# Mutations at the interface between a nanobody and a DUF4826 domain-containing protein

The target was a DUF4826 domain-containing protein from *Pseudoalteromonas luteoviolacea*.

Target sequence: MSNSQQQKSLQSWQREQLHVAQRYLAEKGIITNKVIEKECRILPPALAIWRLEDQKGKGYWAVSGQVPTDAVEVKVANTARDVLRHLSFQWQLKADGIMSSGIKDKTQVDFANLLVNKAHDIYAIYDNDKLWANVAS

Starting nanobody, numbered sequentially along the chain: QVQLQESGGGLVQAGGSLRLSCVASGRSIYGDSMVWFRQAPGKERKFVAAIALSTTKYAESVKGRFTISRDNAKNTVHLQMNSLKPEDTAVYYCHSLNFVTLGEYWGKGTQVTVSS

This is the structural model for those sequences.
Amino acid sequence: MSNSQQQKSLQSWQREQLHVAQRYLAEKGIITNKVIEKECRILPPALAIWRLEDQKGKGYWAVSGQVPTDAVEVKVANTARDVLRHLSFQWQLKADGIMSSGIKDKTQVDFANLLVNKAHDIYAIYDNDKLWANVAS
Amino acid sequence: QVQLQESGGGLVQAGGSLRLSCVASGRSIYGDSMVWFRQAPGKERKFVAAIALSTTKYAESVKGRFTISRDNAKNTVHLQMNSLKPEDTAVYYCHSLNFVTLGEYWGKGTQVTVSS
């Protein structure tokens, strides 16, 4: 992490989002105790992509921020970029499942619409070859 | 890499408005986290507003008065400042953080002075 004062003002957002991601996994019975920082990608205030490991060294990707919190095992995506593609498709499938079900309330419809909108947002980041290929430090 | 240039500062009466611009050159800032900070004399830099993609966040002290926006075609971020107060007096800095490289850059700042 950078030591600039501007980075310090963003650190509380990062800690909150990591907590959100880890709590999500803990609710599924997965206790994470290691963050692989080099593989994480952070886009305040919108999105964080976390590369985490559980107590036995099994790897996970998790996302948090102004997106649905979600997590997948590392085997489904090799990079933070691939996580965005994977989750974009998963969120669209979930939205289709909600909309194809029987009678559903407004909360379920709103959630399905959120999933589609956020899937399009993260897919746009994934699909931007110039962002990933031409960004040199 | 990326060069950030702020403009639009100046002297304004309390209750007035200013629109700051931050023009980026060197590469697209589409996938960056773009942040405005401000620094009053003798104080630490303070967060003002951030935008990434379509998501925004504001410091509580400016919420409802300031609006951050981005024009991707012009590679520019704006800060619309309304209902200005003397305590908004500061140098305003534009900051970028790239999502992929984690590279960050600062503009030189633009002075905003709000007289009572």

All structures and mutational effects were computed, and none was measured by experiment.

## CDR2 and the target's loops

Binding was predicted to improve with the binder mutation T56→F, in CDR2. The threonine had only grazed target P45, whereas the backbone of F56 formed a hydrogen bond to target Q66, and binder L97 gained a contact with target I42. Since the new bond did not involve the aromatic ring, the benefit may have come from a small change in how the loop was seated. This variant became the template, the best design so far, on which further mutations were made and against which they were judged.

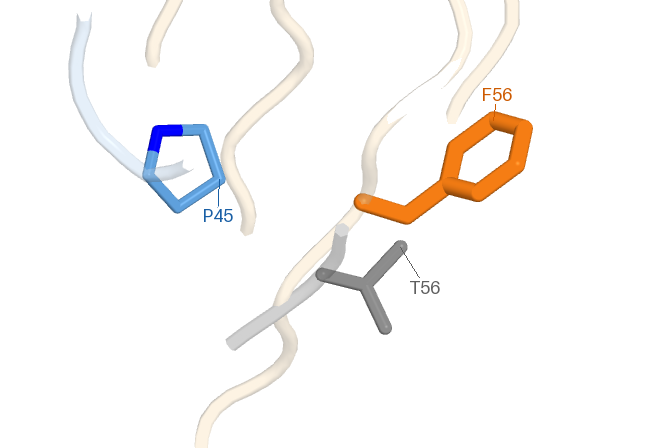
Binder mutation T56→F is shown beside target P45, with the old side chain in gray, the new one in orange and the target's residues in blue. Here and below, any dashes link polar atoms that lie close in one sampled model; a bond that most other predictions lack is treated as absent in the text.

The variant carrying T55→L, at the adjacent position, was a weaker predicted binder than the template. T55 had rested against target P45, A46 and Q66. Leucine kept the contacts with A46 and Q66 but lost P45, and binder L97 no longer reached target I42. The compact threonine probably fitted this shoulder of the target better than a longer side chain, and it was retained.

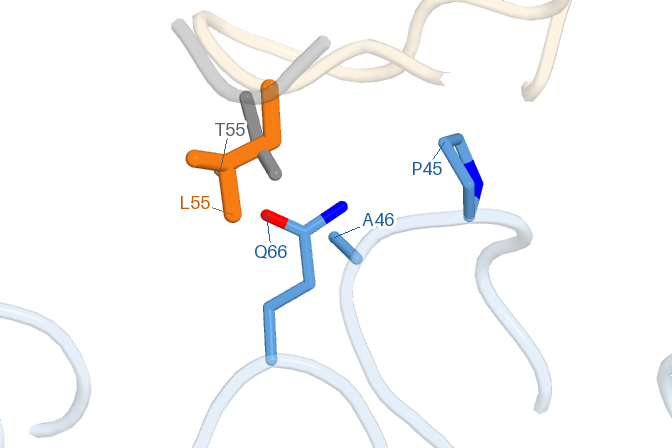
Binder mutation T55→L is shown with target P45, A46 and Q66.

## CDR1 and CDR3 along the target's strands

After S33→M in CDR1, the binder was expected to hold the target far more loosely than the template did. S33 had lain against target P44 and formed a hydrogen bond to its backbone, while the methionine variant could not be placed reliably on the target. Methionine lacks the hydroxyl and needs much more room, so either the lost bond or crowding could have been responsible. The serine was kept.

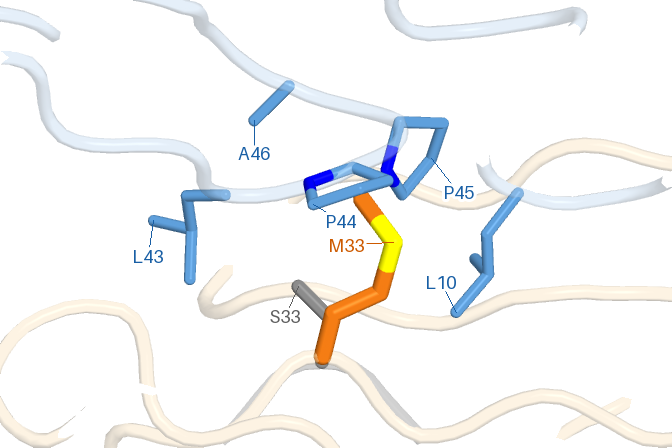
Binder mutation S33→M is laid onto the earlier design's pose, with target L10, L43, P44, P45 and A46.

Predicted binding improved with N98→S in CDR3. Neither asparagine nor serine made a persistent contact with the target, so the position's own contacts did not explain the gain. Elsewhere, binder F99 reached target L84 and binder L102 met target R41, while framework residue F37 lost its contact with target S9. The smaller residue may have let CDR3 settle differently. This variant became the template.

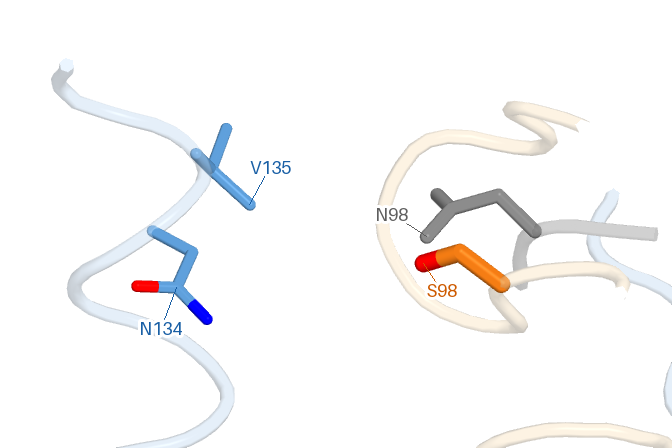
Binder mutation N98→S is shown with target N134 and V135.

The F99→T variant was a far weaker predicted binder than the template. F99 had occupied a largely hydrophobic site formed by target R41, I42, L43, L47, I49, L84, I125 and W132, and its backbone had formed a hydrogen bond to R41. With threonine, no dependable model of the complex emerged. A short, partly polar side chain presumably buried too little nonpolar surface to anchor the loop, and the mutation was discarded.

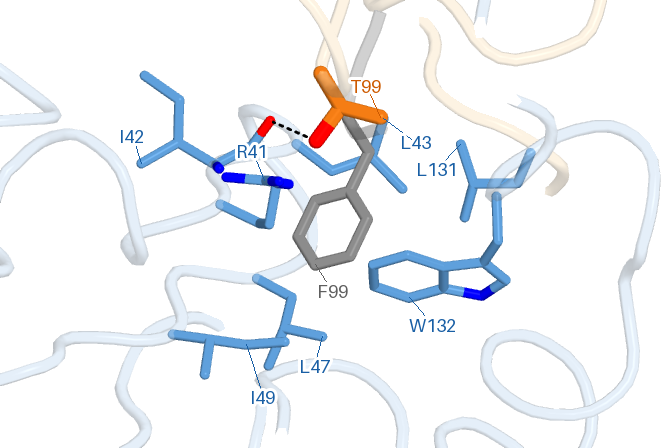
Binder mutation F99→T is shown with target R41, I42, L43, L47, I49, L131 and W132.

## The binder's loops and the target's helical surface

After L53→K/L102→M, in CDR2 and CDR3 respectively, the modelled hold on the target was far looser than that of the template. Binder L53 had contacted target L43, D121 and I125, and binder L102 had lain against target R41. The double mutant had no well-defined binding arrangement. Although lysine might in principle have paired with D121, placing its charge beside L43 and I125 was a plausible cost. The effect of the methionine could not be separated from this, and both leucines were retained.

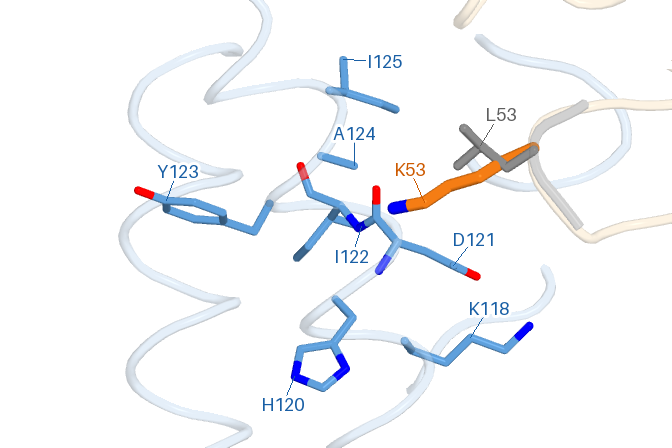
Binder mutation L53→K is laid onto the earlier design's pose, with target K118, H120, D121, I122, Y123, A124 and I125.

Computed binding improved with Y30→F/A50→V. In CDR1, Y30 had touched target A124, and phenylalanine extended this contact to I125 and L131. Removing the hydroxyl may have allowed the ring to lie more closely against these nonpolar residues. In CDR2, valine contacted target P45 as alanine had done, but offered more hydrophobic surface. Neither mutation was tested alone, so the gain belonged to the pair, and both entered the template.

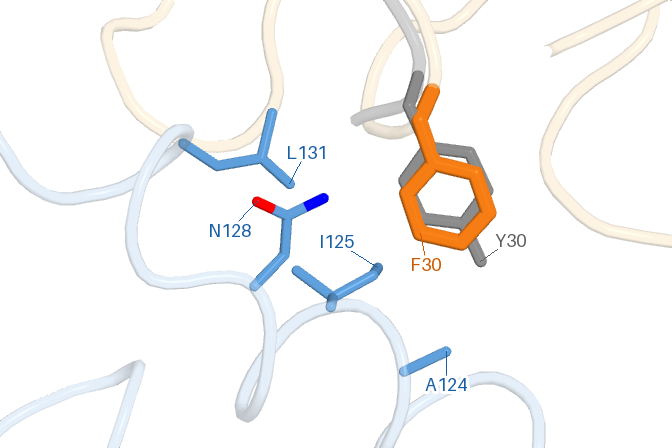
Binder mutation Y30→F is shown with target A124, I125, N128 and L131.

The variant carrying S28→T in CDR1 was comparable to the template in predicted binding. Serine had only brushed target L131, whereas threonine, with its extra methyl group, made a fuller contact. This small addition at the edge of the interface apparently counted for little, and the template was left unchanged.

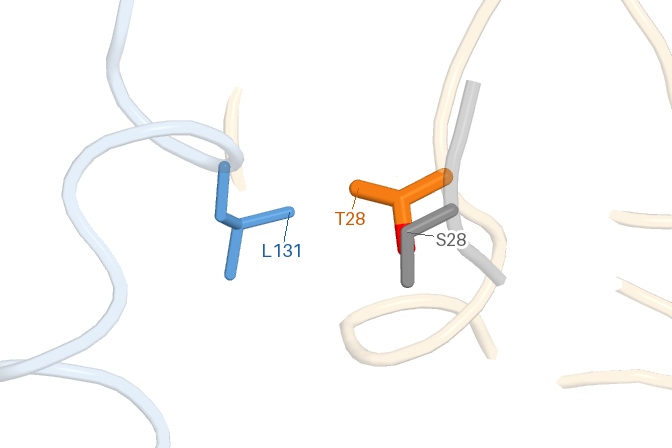
Binder mutation S28→T is shown with target L131.

After S54→Y in CDR2, the binder was predicted to hold the target more loosely than the template did. S54 had formed a hydrogen bond to target D121. Tyrosine lay against D121 without making that bond, and binder S33 lost its contact with target L43. A short hydroxyl-bearing side chain seemed better suited to the carboxylate than a ring that carried its hydroxyl much farther out. S54 was retained.

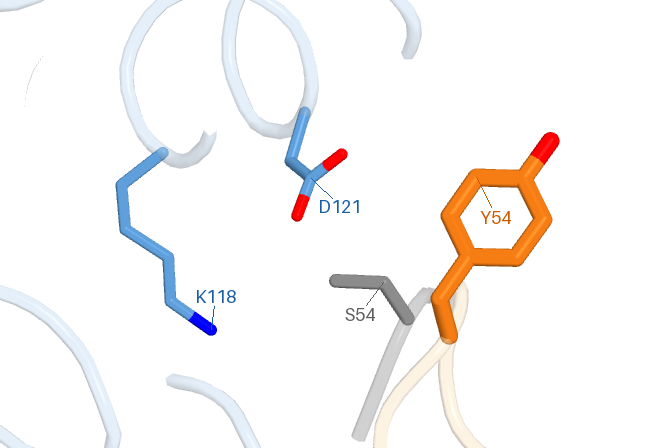
Binder mutation S54→Y is shown with target K118 and D121.

## CDR1 and CDR3 around the target's hydrophobic site

Predicted binding worsened sharply with D32→T/S33→A/F99→R, and the complex could no longer be modelled with confidence. In the template, D32 had made only a glancing contact with target L43, S33 had contacted target L43 and P44 and bonded to the P44 backbone, and F99 had filled the hydrophobic site. Alanine removed the hydroxyl at position 33, while arginine brought a positive charge to a nonpolar site bordered by target R41. Either change could have been damaging, but no individual effect was isolated and none of the mutations was kept.

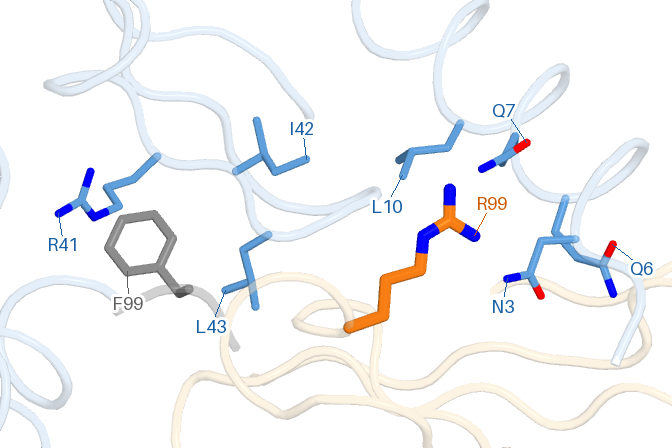
Binder mutation F99→R is laid onto the earlier design's pose, with target N3, Q6, Q7, L10, R41, I42 and L43.

The S28→T/F99→I/V100→A variant was a stronger predicted binder than the template. T28 contacted target K130 and L131, where serine had only skimmed L131. Of the broad surface covered by F99, isoleucine retained the side-chain contacts with target L43 and I125, and its backbone formed a hydrogen bond to target R41 that F99 had lacked in this template. A100 kept the backbone bond to R41 and the contacts with target L131 and W132, but gave up V135. Binder T55 also lost its contact with target Q66.

The smaller CDR3 side chains may have allowed the backbone to sit more favorably against the strand bearing R41. S28→T had made little difference alone, which pointed toward the CDR3 mutations without distinguishing between them. All three were carried forward in the new template.

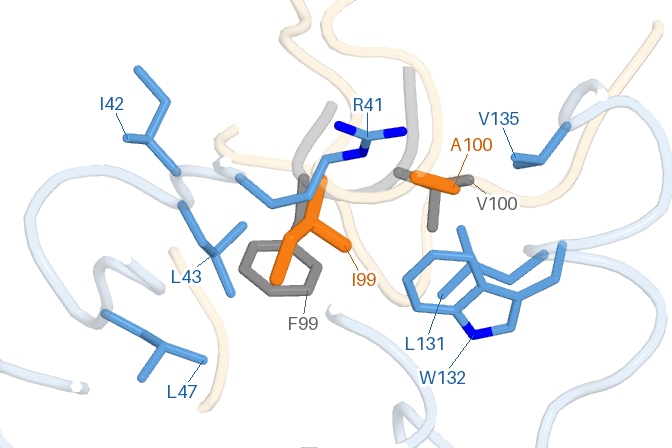
Binder mutations F99→I/V100→A are shown with target R41, I42, L43, L47, L131, W132 and V135.

After R27→Q in CDR1, the binder was expected to hold the target about as tightly as the template did. Arginine had made only a marginal contact with target L131, and glutamine made no lasting contact. The charge at this peripheral position therefore appeared unimportant, and the template kept R27.

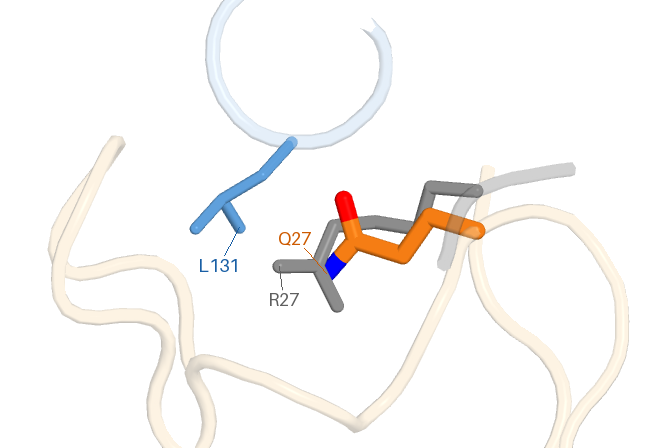
Binder mutation R27→Q is shown with target L131.

Binding was predicted to worsen with the reversion I99→F. Phenylalanine again spread across target R41, I42, L43, L47, I49, I125 and W132, and binder framework residues Y93 and W106 gained contacts with target M1 and N3, respectively. However, the backbone hydrogen bond from position 99 to R41 was lost. Phenylalanine had supported that bond in an earlier template, so its difficulty may have depended on the surrounding residues. In this background, the comparison isolated an advantage for isoleucine despite its smaller footprint, and I99 was retained.

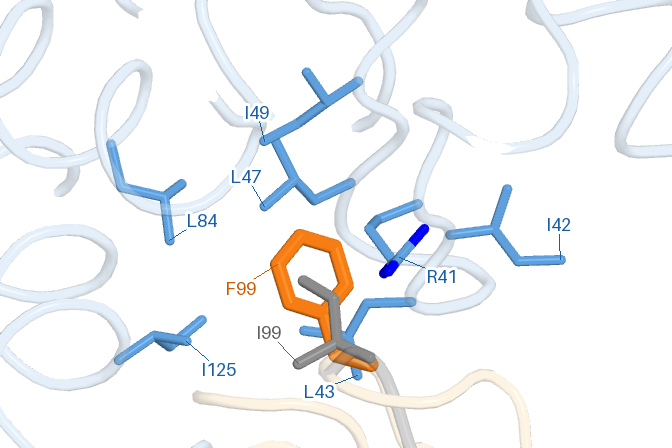
Binder mutation I99→F is shown with target R41, I42, L43, L47, I49, L84 and I125.

The D32→W/S98→M variant was a far weaker predicted binder than the template. Despite its size, W32 only grazed target L43 and L131, where aspartate had grazed L43. M98 lay against target L131, replacing the faint contacts of serine with I42 and L131. Binder T55 regained target Q66, but binder T28 lost target L131 and the I99 backbone lost its bond to target R41. The added bulk probably displaced the loops, although it was unclear which mutation did more harm. Neither was kept.

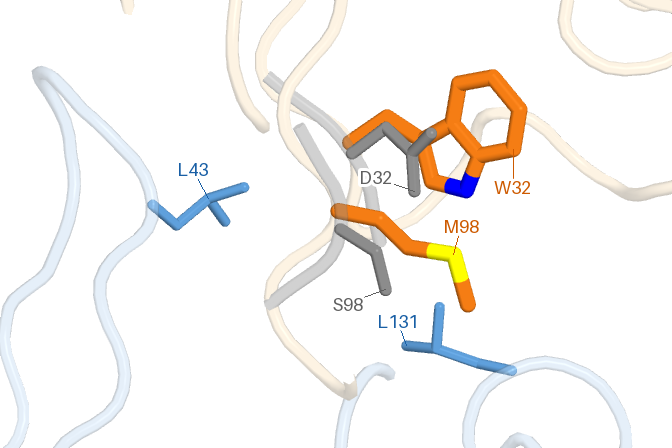
Binder mutations D32→W/S98→M are shown with target L43 and L131.

After A100→S in CDR3, the modelled hold on the target was about as tight as that of the template. Serine preserved the backbone bond to target R41 and the contacts with target L131 and W132, and it added a hydrogen bond to the L131 backbone. That bond may only have repaid the cost of removing water from the hydroxyl. The template kept alanine.

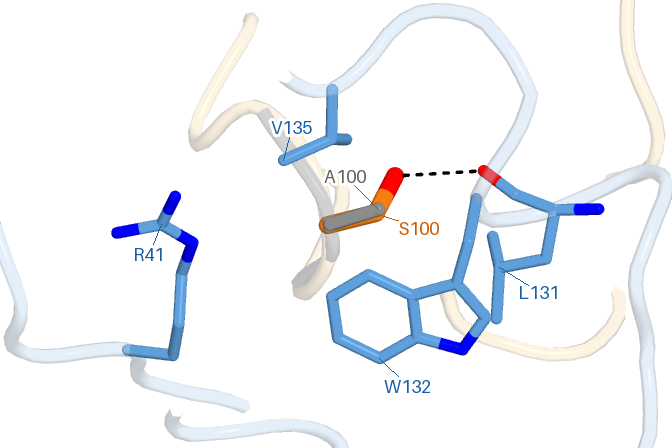
Binder mutation A100→S is shown with target R41, L131, W132 and V135.

## CDR2 against target L43 and P45

Computed binding worsened greatly with V50→I/A52→P. Binder V50 had rested on target P45 and binder A52 on target L43, but the double mutant adopted no reliable position on the target. Proline restricts the backbone and removes an amide hydrogen, so it may have distorted CDR2. Isoleucine may also have crowded P45, and the two effects could not be separated. The template was unchanged.

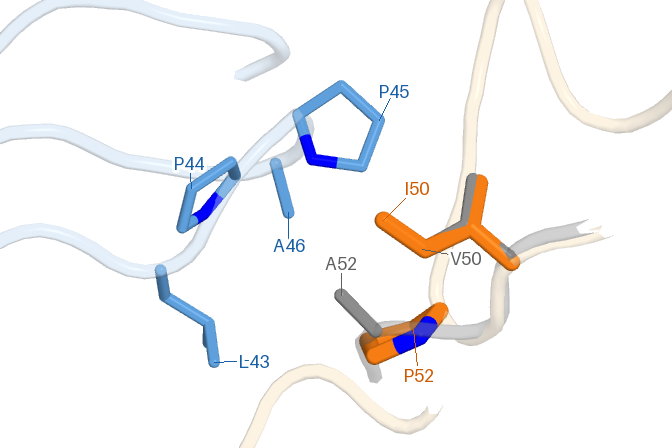
Binder mutations V50→I/A52→P are laid onto the earlier design's pose, with target L43, P44, P45 and A46.

## What the target wants from a binder

The best design overall carried S28→T/Y30→F/A50→V/T56→F/N98→S/F99→I/V100→A. It was predicted to bind far better than the starting nanobody, and its interface was modelled with confidence.

Its sequence was: QVQLQESGGGLVQAGGSLRLSCVASGRTIFGDSMVWFRQAPGKERKFVAVIALSTFKYAESVKGRFTISRDNAKNTVHLQMNSLKPEDTAVYYCHSLSIATLGEYWGKGTQVTVSS

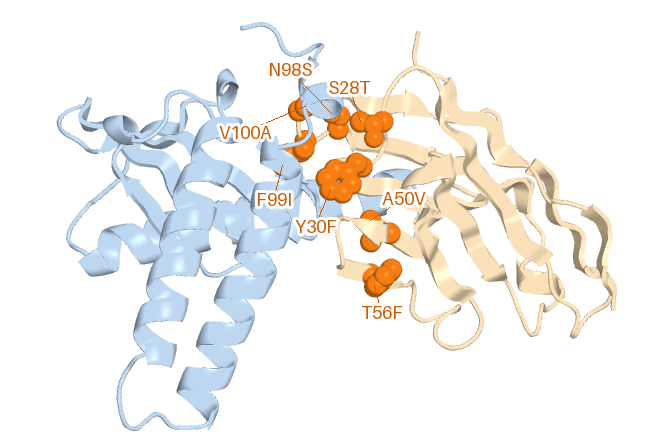
The whole final complex is shown with the target in pale blue, the binder in pale orange and the side chains that differ from the start as orange spheres.

The predictions favored a binder that covered the target from R41 to P45 together with the nonpolar surface of I125, L131 and W132. In CDR3, they favored isoleucine at position 99, against target L43 and I125, followed by a small alanine or serine at position 100, with both backbones bonded to target R41. Binder L97 and L102 flanked this anchor, contacting target I42 and P44, and target R41, respectively.

In CDR1 and CDR2, the favored design placed nonpolar residues on nonpolar surfaces: binder F30 on target A124 and I125, V50 on target P45, and A52 and L53 on target L43. Short hydroxyl-bearing side chains suited position 33, which bonded to the target's P44 backbone, position 54 near target D121, and position 55 beside target P45. Binder F56 and S98 each improved predicted binding without keeping a steady contact in the final complex, while positions 27 and 28 tolerated the substitutions tried.

The predictions argued against a polar side chain at position 99 and against larger residues at positions 33, 54 and 55. Charge at 53 or 99, proline at 52 and bulk at 32 and 98 also appeared unfavorable, although each was seen only alongside other mutations. Wider contact did not by itself improve predicted binding, and the favored side chains were those that fitted their sites while preserving the hydrogen bonds around them.